# Nanobody mutations against a PET hydrolase/cutinase-like protein

The target is a PET hydrolase/cutinase-like domain-containing protein from Micromonosporaceae.

Target sequence: MLFSHGLTGSPERYAIALADWAAAGFVVAAPRYPYTNRYARPFRRADIVNQPADARYVIERVRRLDITRGDPLRARIDRDRVAAVGHSAGGYTTTGLFTAGHDPRLRSAVIMAGWQAPGAFAGPPAEMLFLQGTADPIVPVSMSRAVYARVPWTKAYILLKRESHGTYLRPGSPGYRKMRGAVVNFLRRTLHR

Starting nanobody, numbered sequentially: QVQLVESGGGSVQAGGSLRLSCAASGQFDYIFNVGWFRQAPGKEREGVAALNLVPEYPYYADSVKGRFTVSLDNAKNTVYLQMNSLKPEDTALYYCAAILLSRGRGGINAPYDYWGQGTQVTVSA

Computed backbone of the complex, before any changes:
């Protein structure tokens, strides 16, 4: 799976959730996007428009590890079963992977507090799971509902009661277990595990 | 650090239009939300409109819905308040204010961290 962080985020800010998904049997790649991560110099909020293309590149590079001699990931990556997962601007990045002509190996998406990147959902069928905190002041429920409505494939939408903007990605949050269970079960089903 | 400078205020007749500008300098890319506020003489300051910059999402007070529009020009680091069908009760000192990404709050009732000096709008009957 490819995980995409939010604005001013980084992979380490999601480390416990990423580790739980890895422990559930998923190979996790979590790139640091150069202009929108917390360490960016310069920080460029508008560079999120380029992140879907960057994500496609990372997916292809990770796939090549399956055939790279001496790499510890060699032959452990299922090259026909790829998921994309994103939070906030990473959710935006994830939606942008499923436009016309998208990679048919990209079979499932998890959108957490995201909005839609340019381009309509099109190309080979994929399944989508939406997670949304009911108290999110950054990405309102109405915005994620609008993206959900535009998905032309099998989809699910889960509200996390009283959760805010990605608070359910932290183990101390009341919504963490529900988030983890929903994501793991969805990925196991859609990635044929 | 963010500095905010309002412009575009002035006098108009009722039914007229004005466009206010909120020019931001400093760490513009870290701004999450810009709000527009107004204060008439003898009244408390009130939220009028606000814009989340990423994702772009507008908020409006009931008194201005359908008449006022907020928008963003990223190239100029500027947020606009387009005010149409102006009424004498819209007469006030108008302020813009900003919330940074680190705060993660939106809407016209959120606490704002950075404030401009204000621009006067006067609407004649």
């Amino acid at each position: 799976m490819l995980f995409s962080h939010g604005l001013t985020g980084s992979p380490e800010r999601y480390a416990i959730a990423l580790a739980d998904w890895a422990a559930a049997g998923f190979v996790v790649a979590a790139p640091r996007y150069p202009y929108t991560n917390r360490y960016a110099r310069p920080f460029r909020r508008a560079d999120i428009v380029n992140q879907p293309a960057d994500a496609r590149y990372v997916i292809e590079r990770v796939r090549r590890l399956d055939i790279t001699r001496g790499d510890p990931l060699r032959a452990r990556i299922d090259r026909d079963r790829v998921a994309a997962v994103g939070h906030s601007a990473g959710g935006y990045t994830t939606t942008g992977l499923f436009t016309a002509g998208h990679d048919p190996r990209l079979r499932s998406a998890v959108i957490m507090a995201g909005w839609q990147a340019p381009g309509a959902f099109a190309g080979p069928p994929a399944e989508m799971l939406f997670l949304q905190g009911t108290a999110d002041p950054i990405v309102p429920v109405s915005m994620s509902r609008a993206v959900y409505a535009r998905v032309p494939w099998t989809k699910a939408y889960i509200l996390l009661k009283r959760e805010s903007h990605g608070t359910y990605l932290r183990p101390g949050s009341p919504g963490y277990r529900k988030m983890r269970g929903a994501v793991v079960n969805f990925l196991r089903r859609t990635l044929h595990r | 650090q963010v500095q905010l400078v309002e412009s575009g205020g002035g006098s108009v007749q009722a039914g007229g239009s004005l466009r206010l500008s909120c020019a931001a300098s400093g760490q513009f890319d870290y701004i999450f939300n810009v709000g527009w506020f107004r204060q008439a003489p003898g009244k408390e300051r009130e939220g009028v409109a606000a814009l989340n910059l990423v994702p772009e999402y507008p908020y409006y007070a009931d008194s201005v819905k359908g008449r006022f529009t907020v928008s963003l020009d990223n190239a100029k680091n500027t947020v606009y308040l387009q005010m149409n069908s102006l009424k004498p009760e819209d007469t006030a000192l108008y302020y813009c204010a900003a919330i940074l990404l680190s705060r993660g709050r939106g809407g016209i009732n959120a606490p704002y961290d950075y404030w401009g000096q204000g621009t006067q709008v006067t609407v004649s009957a």

All structures and binding changes are computed predictions, not measurements.

## Trial 1: N52→W, P55→Y

With N52→W and P55→Y in CDR2, predicted binding is weaker than for the starting design, which remains the parent. N52 hydrogen-bonds to the backbone of target I138, whereas tryptophan only grazes that residue. Y55 gains a bond to the same backbone and keeps proline's contacts with target W115 and M143, but loses V139. Binder Y57 and L101 also lose contact with target P140 and T8, respectively, suggesting that the added bulk shifts the interface.

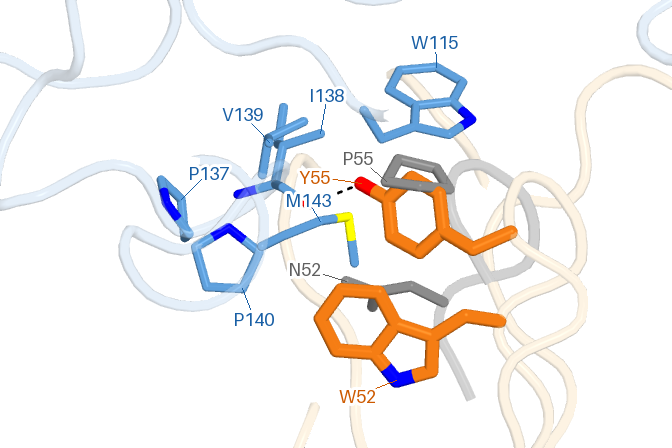
P55→Y and N52→W beside target W115, I138, V139 and M143, with old side chains gray, new ones orange and target residues blue. In every panel, a dashed line is a polar contact in that particular model; the text counts only contacts that most of the models share.

## Trial 2: Y30→R, F32→Q, P55→N

Y30→R and F32→Q in CDR1, with P55→N in CDR2, are predicted to improve binding, and the variant becomes the parent. R30 keeps tyrosine's contact with target F43 but not T8, and Q32 rests on target I138 as phenylalanine did. N55 retains target W115 and M143, gives up V139 and hydrogen-bonds to the I138 backbone. Asparagine may supply this bond without tyrosine's bulk, though no mutation is isolated.

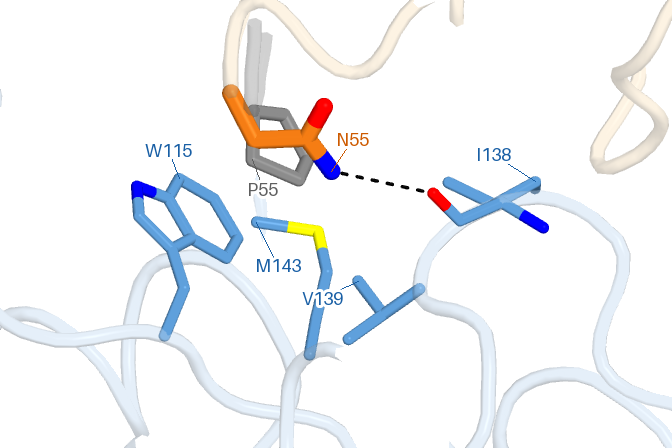
P55→N beside target W115, I138, V139 and M143.

## Trial 3: R30→S, I31→L, Y57→D

Predicted affinity decreases sharply with R30→S and I31→L in CDR1 plus Y57→D in CDR2, so the parent stands. No reliable binding pose emerges. In the parent, R30 touches target F43, the I31 backbone bonds to target R45, and Y57 covers target P140 and M143 while hydrogen-bonding to S142. A short, charged aspartate may suit that largely nonpolar patch poorly, but any of the mutations could contribute.

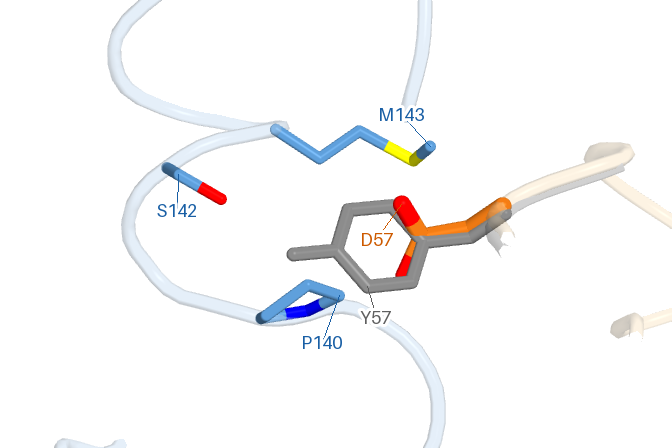
Y57→D beside target P140, S142 and M143.

## Trial 4: Y57→T

The Y57→T variant is a poorer predicted binder and is set aside. Threonine only brushes target M143, losing the ring's contact with P140 and the bond to S142. Nearby, binder Y59 loses its hydrogen bond to the target P137 backbone. The small side chain probably covers too little of this surface.

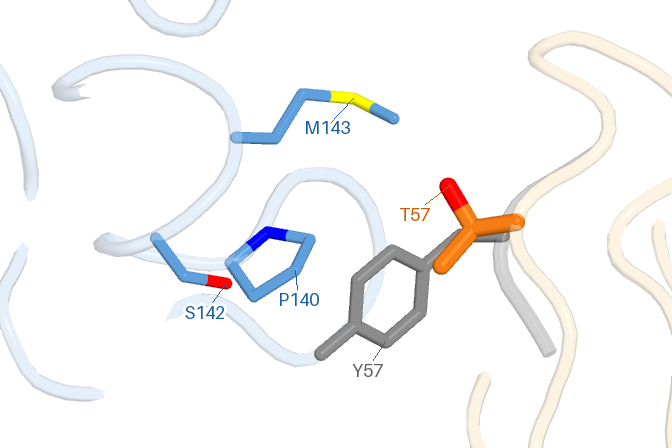
Y57→T beside target P140, S142 and M143.

## Trial 5: S102→P

S102→P in CDR3 is predicted to impair binding and is not kept. Serine lightly touches target T8, while proline has no consistent target contact. Binder Q32 also loses its contact with target I138, and N52 its bond to that residue's backbone. Proline's restricted backbone may reshape CDR3 and disturb the adjacent loops.

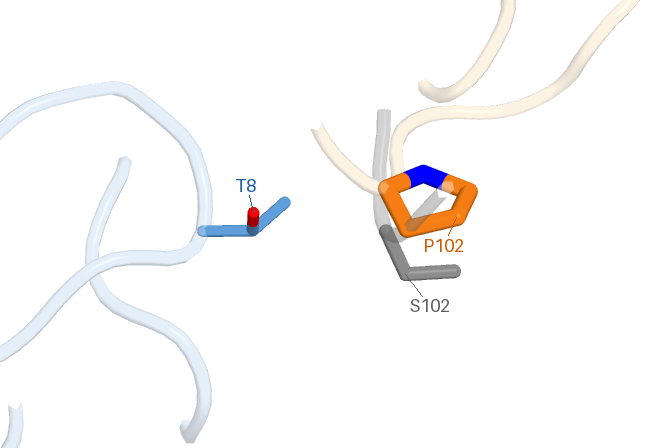
S102→P near target T8.

## Trial 6: Y57→I

With Y57→I, predicted binding is much weaker, and the parent is unchanged. Isoleucine still meets target P140 and M143, but the bonds from position 57 to target S142 and from binder Y59 to target P137 disappear. Hydrophobicity alone seems insufficient here, and β-branching, shared with threonine, may fit badly. The contacts do not explain why isoleucine fares worse than threonine.

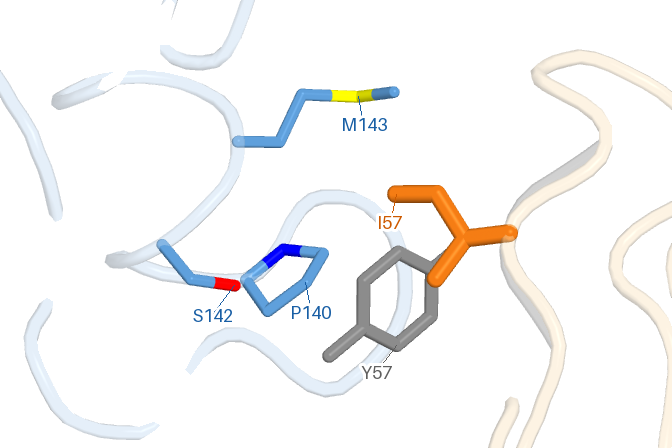
Y57→I beside target P140, S142 and M143.

## Trial 7: D29→N, N55→G, L101→I

Combining D29→N, N55→G and L101→I, one in each CDR, gives a far poorer predicted binder, which is discarded. Its placement on the target is uncertain. In the parent, D29 contacts target F43 and R45, N55 contacts W115, M143 and I138, and L101 lies against L7, T8 and F43. Removing the charge near target R45 or the side chain at 55 could be costly, but the effects cannot be separated.

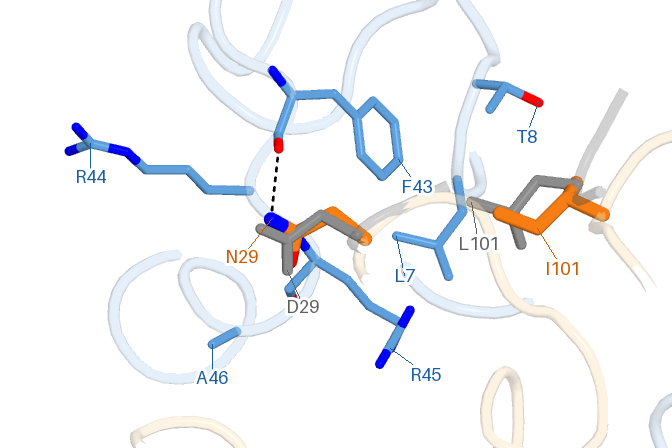
D29→N and L101→I near target L7, T8, F43 and R45.

## Trial 8: L101→S

L101→S in CDR3 leaves predicted affinity essentially unchanged, and the parent stays. Serine gives up leucine's packing against target L7, T8 and F43, and binder Q32 loses target I138. Meanwhile, binder R30 bonds to the target A40 backbone, and binder L53 and N74 gain contacts with target R45. These gains may compensate, or leucine may contribute less than its contacts suggest.

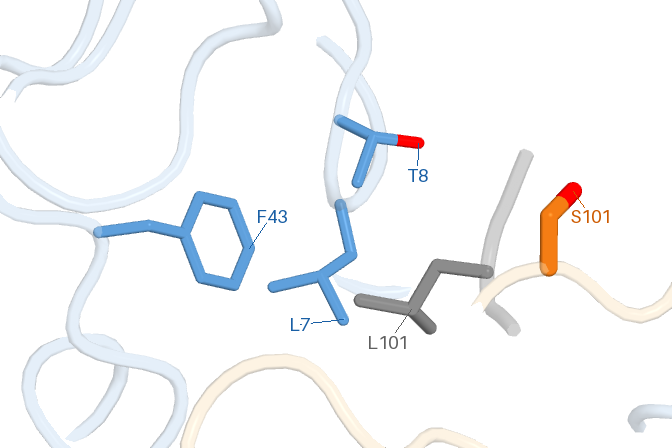
L101→S near target L7, T8 and F43.

## Trial 9: R30→F, N52→D

Predicted binding is much weaker with R30→F in CDR1 and N52→D in CDR2; neither is retained. The complex has no dependable pose. Phenylalanine replaces a flexible, charged side chain beside target F43. Aspartate lacks the amide NH₂ with which N52 can donate a hydrogen bond to the target I138 backbone, a plausible but unisolated cause.

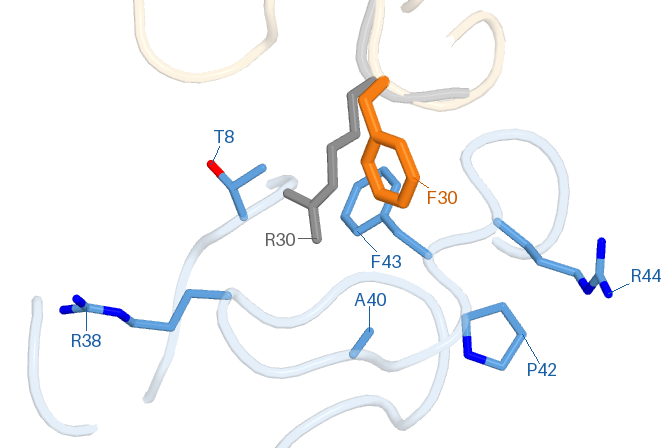
R30→F, overlaid on the parent's pose, near target T8, A40, F43 and R44.

## Trial 10: Y57→F

Y57→F makes little difference to predicted binding, and the parent keeps tyrosine. Phenylalanine preserves the packing on target P140 and M143 but cannot hydrogen-bond to S142. Alongside the threonine and isoleucine results, this suggests that the aromatic ring matters and the hydroxyl is dispensable.

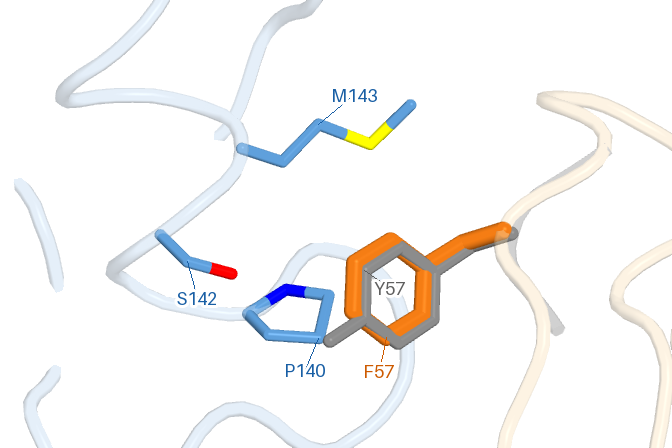
Y57→F beside target P140, S142 and M143.

## Trial 11: F28→P

Predicted affinity increases with F28→P in CDR1, making this variant the new parent. Both residues hydrogen-bond to target R45 through their backbone. Binder D29 and L53 now pack against that arginine and framework N74 bonds to it, although L53 loses its backbone bond there. Proline may hold CDR1 in a shape that suits R45. However, the L53 and N74 gains also occur with Y57→T, so they are not a sufficient explanation.

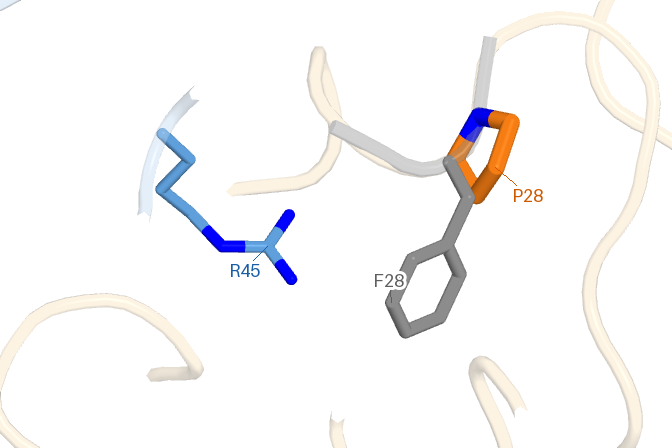
F28→P beside target R45.

## Trial 12: V34→M, Y112→R

With V34→M in CDR1 and Y112→R in CDR3, predicted binding is about the same, and the parent is retained. Neither position makes lasting contact with the target before or after mutation, consistent with the neutral result.

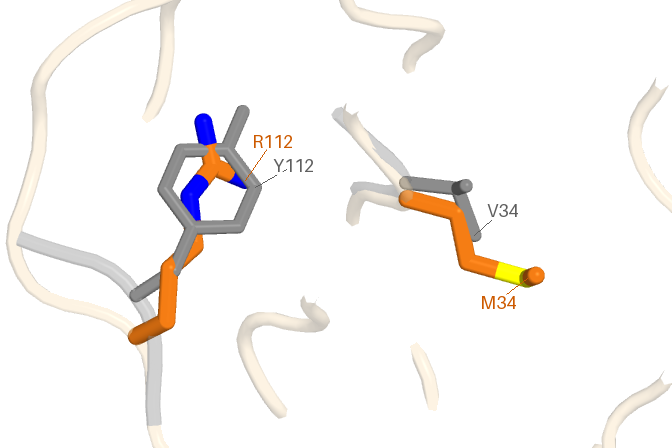
V34→M and Y112→R, with no target residue close enough to draw.

## Trial 13: E56→G, Y112→R

Pairing E56→G in CDR2 with Y112→R yields a better predicted binder, and both mutations enter the parent. Neither position consistently touches the target, and hydrogen bonds from the binder D29 backbone to target R45 and from binder S102 to target T8 are lost. The contacts therefore do not explain the gain. Trial 12 points toward E56→G, which may ease the turn between N55 and Y57, but it is never tested alone.

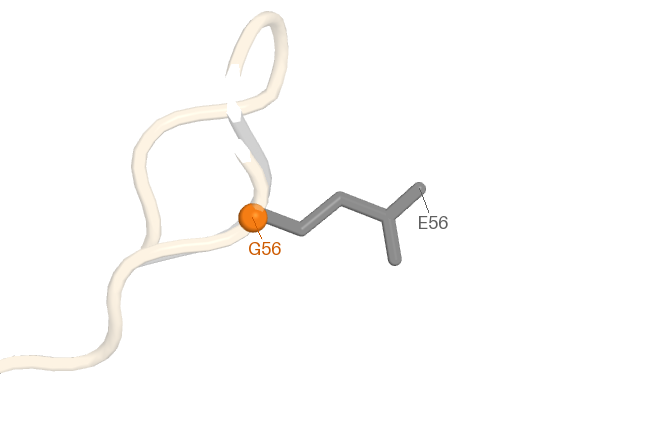
E56→G, with no target residue close enough to draw.

## Trial 14: G107→A

G107→A in CDR3 is predicted to impair binding and is dropped. Glycine and alanine both make only marginal contact with target P137, so the contacts offer no explanation. The loop may need a backbone conformation that glycine adopts more easily.

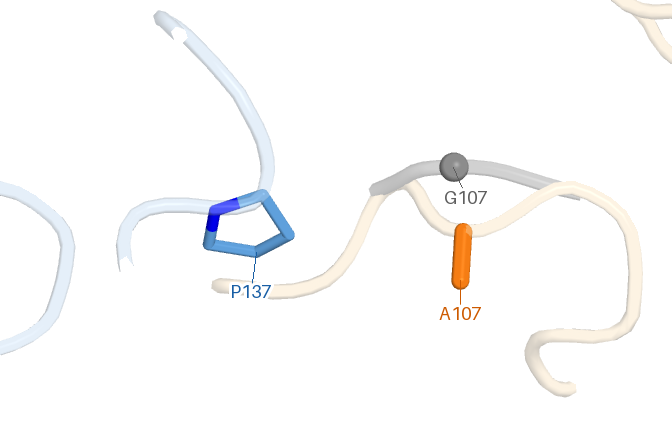
G107→A near target P137.

## Trial 15: V54→G, L101→I, G104→T

Predicted affinity holds roughly level with V54→G in CDR2 plus L101→I and G104→T in CDR3, leaving the parent in place. Valine's packing against target L7, R45 and W115 gives way to faint contacts with R45, I48 and W115. I101 keeps leucine's partners, and T104, like glycine, skims target P137 and I138. Binder Q32 and N52 lose their interactions with target I138, while binder R103 gains contact with target H165 but approaches the like-charged R13. Gains and losses may offset each other.

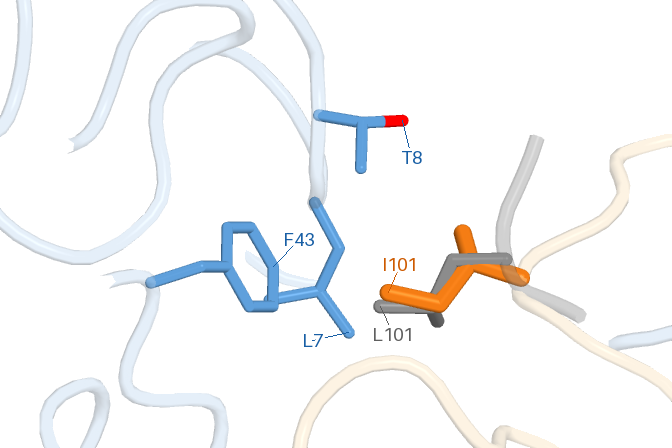
L101→I beside target L7, T8 and F43.

## Trial 16: N52→M, Y59→F, S102→D

Predicted binding is weaker with N52→M and Y59→F in CDR2 plus S102→D in CDR3, and none is carried forward. M52 trades the hydrogen bond to target I138 for packing against it. F59, lacking a hydroxyl, loses the bond to the target P137 backbone and contacts P140 instead. D102 forms a salt bridge with target R13, which apparently does not offset the other changes.

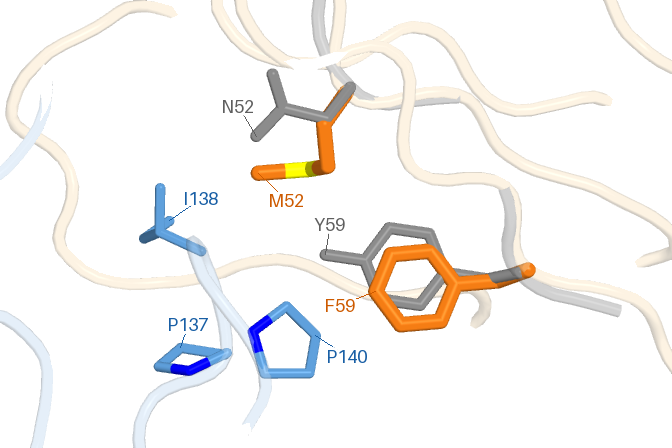
Y59→F and N52→M beside target P137, I138 and P140.

## Trial 17: I31→D, N52→F

I31→D in CDR1 with N52→F in CDR2 is predicted to impair binding severely, and the parent stands. No trustworthy pose is found. I31 bonds to target R45 through its backbone, so an acidic side chain need not help, and phenylalanine cannot reproduce asparagine's bond to target I138. Either mutation may be responsible.

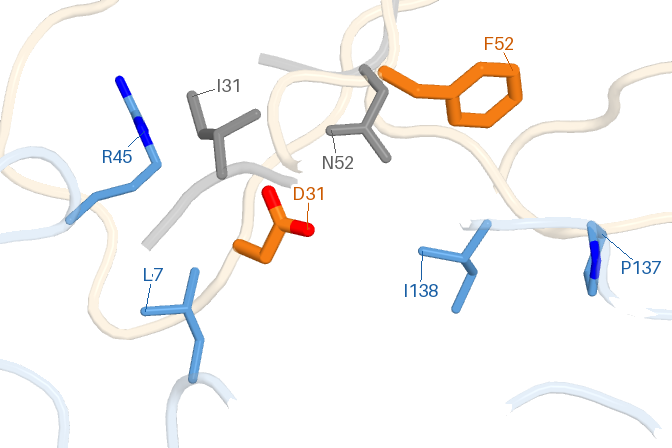
I31→D and N52→F, overlaid on the parent's pose, near target L7, R45, P137 and I138.

## Final design

The best design comes from trial 13 and carries F28→P, Y30→R, F32→Q, P55→N, E56→G and Y112→R. Its predicted binding is much stronger than the starting design's, and its interface is modelled with confidence.

Final sequence: QVQLVESGGGSVQAGGSLRLSCAASGQPDRIQNVGWFRQAPGKEREGVAALNLVNGYPYYADSVKGRFTVSLDNAKNTVYLQMNSLKPEDTALYYCAAILLSRGRGGINAPRDYWGQGTQVTVSA

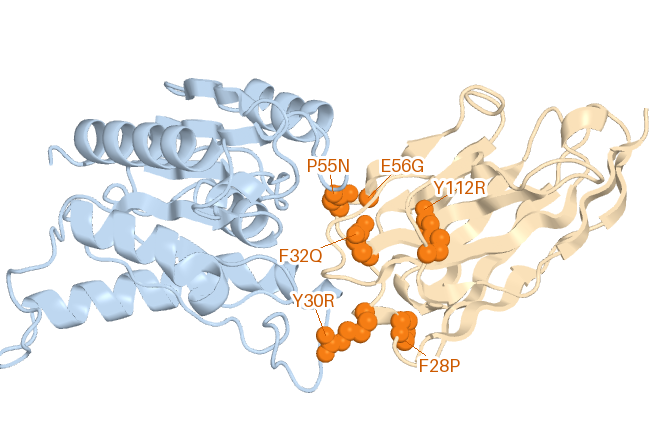
The final complex, with the target pale blue, the binder pale orange and side chains that differ from the start as orange spheres.

## What the target wants from a binder

The predictions favor a binder that engages both target F43 and R45 and the stretch from P137 to M143. At the first site, binder P28 and I31 offer backbone hydrogen bonds to R45, with D29, R30, L53 and V54 packing nearby. Proline is preferred over phenylalanine at 28.

At the second site, the clearest preference is an aromatic ring at binder position 57, over target P140 and M143. Binder N52, N55 and Y59 supply hydrogen bonds to the target backbone at I138 and P137, and Q32 rests on I138. Polar side chains appear suitable at these positions, although they are only changed in combination. Glycine is favored at 107 and, together with R112, at 56, while 101 tolerates even serine.

The predictions argue against threonine or isoleucine at 57, proline at 102 and alanine at 107. Replacing N52 also warrants caution, since every such variant is a poorer predicted binder, though each carries other mutations.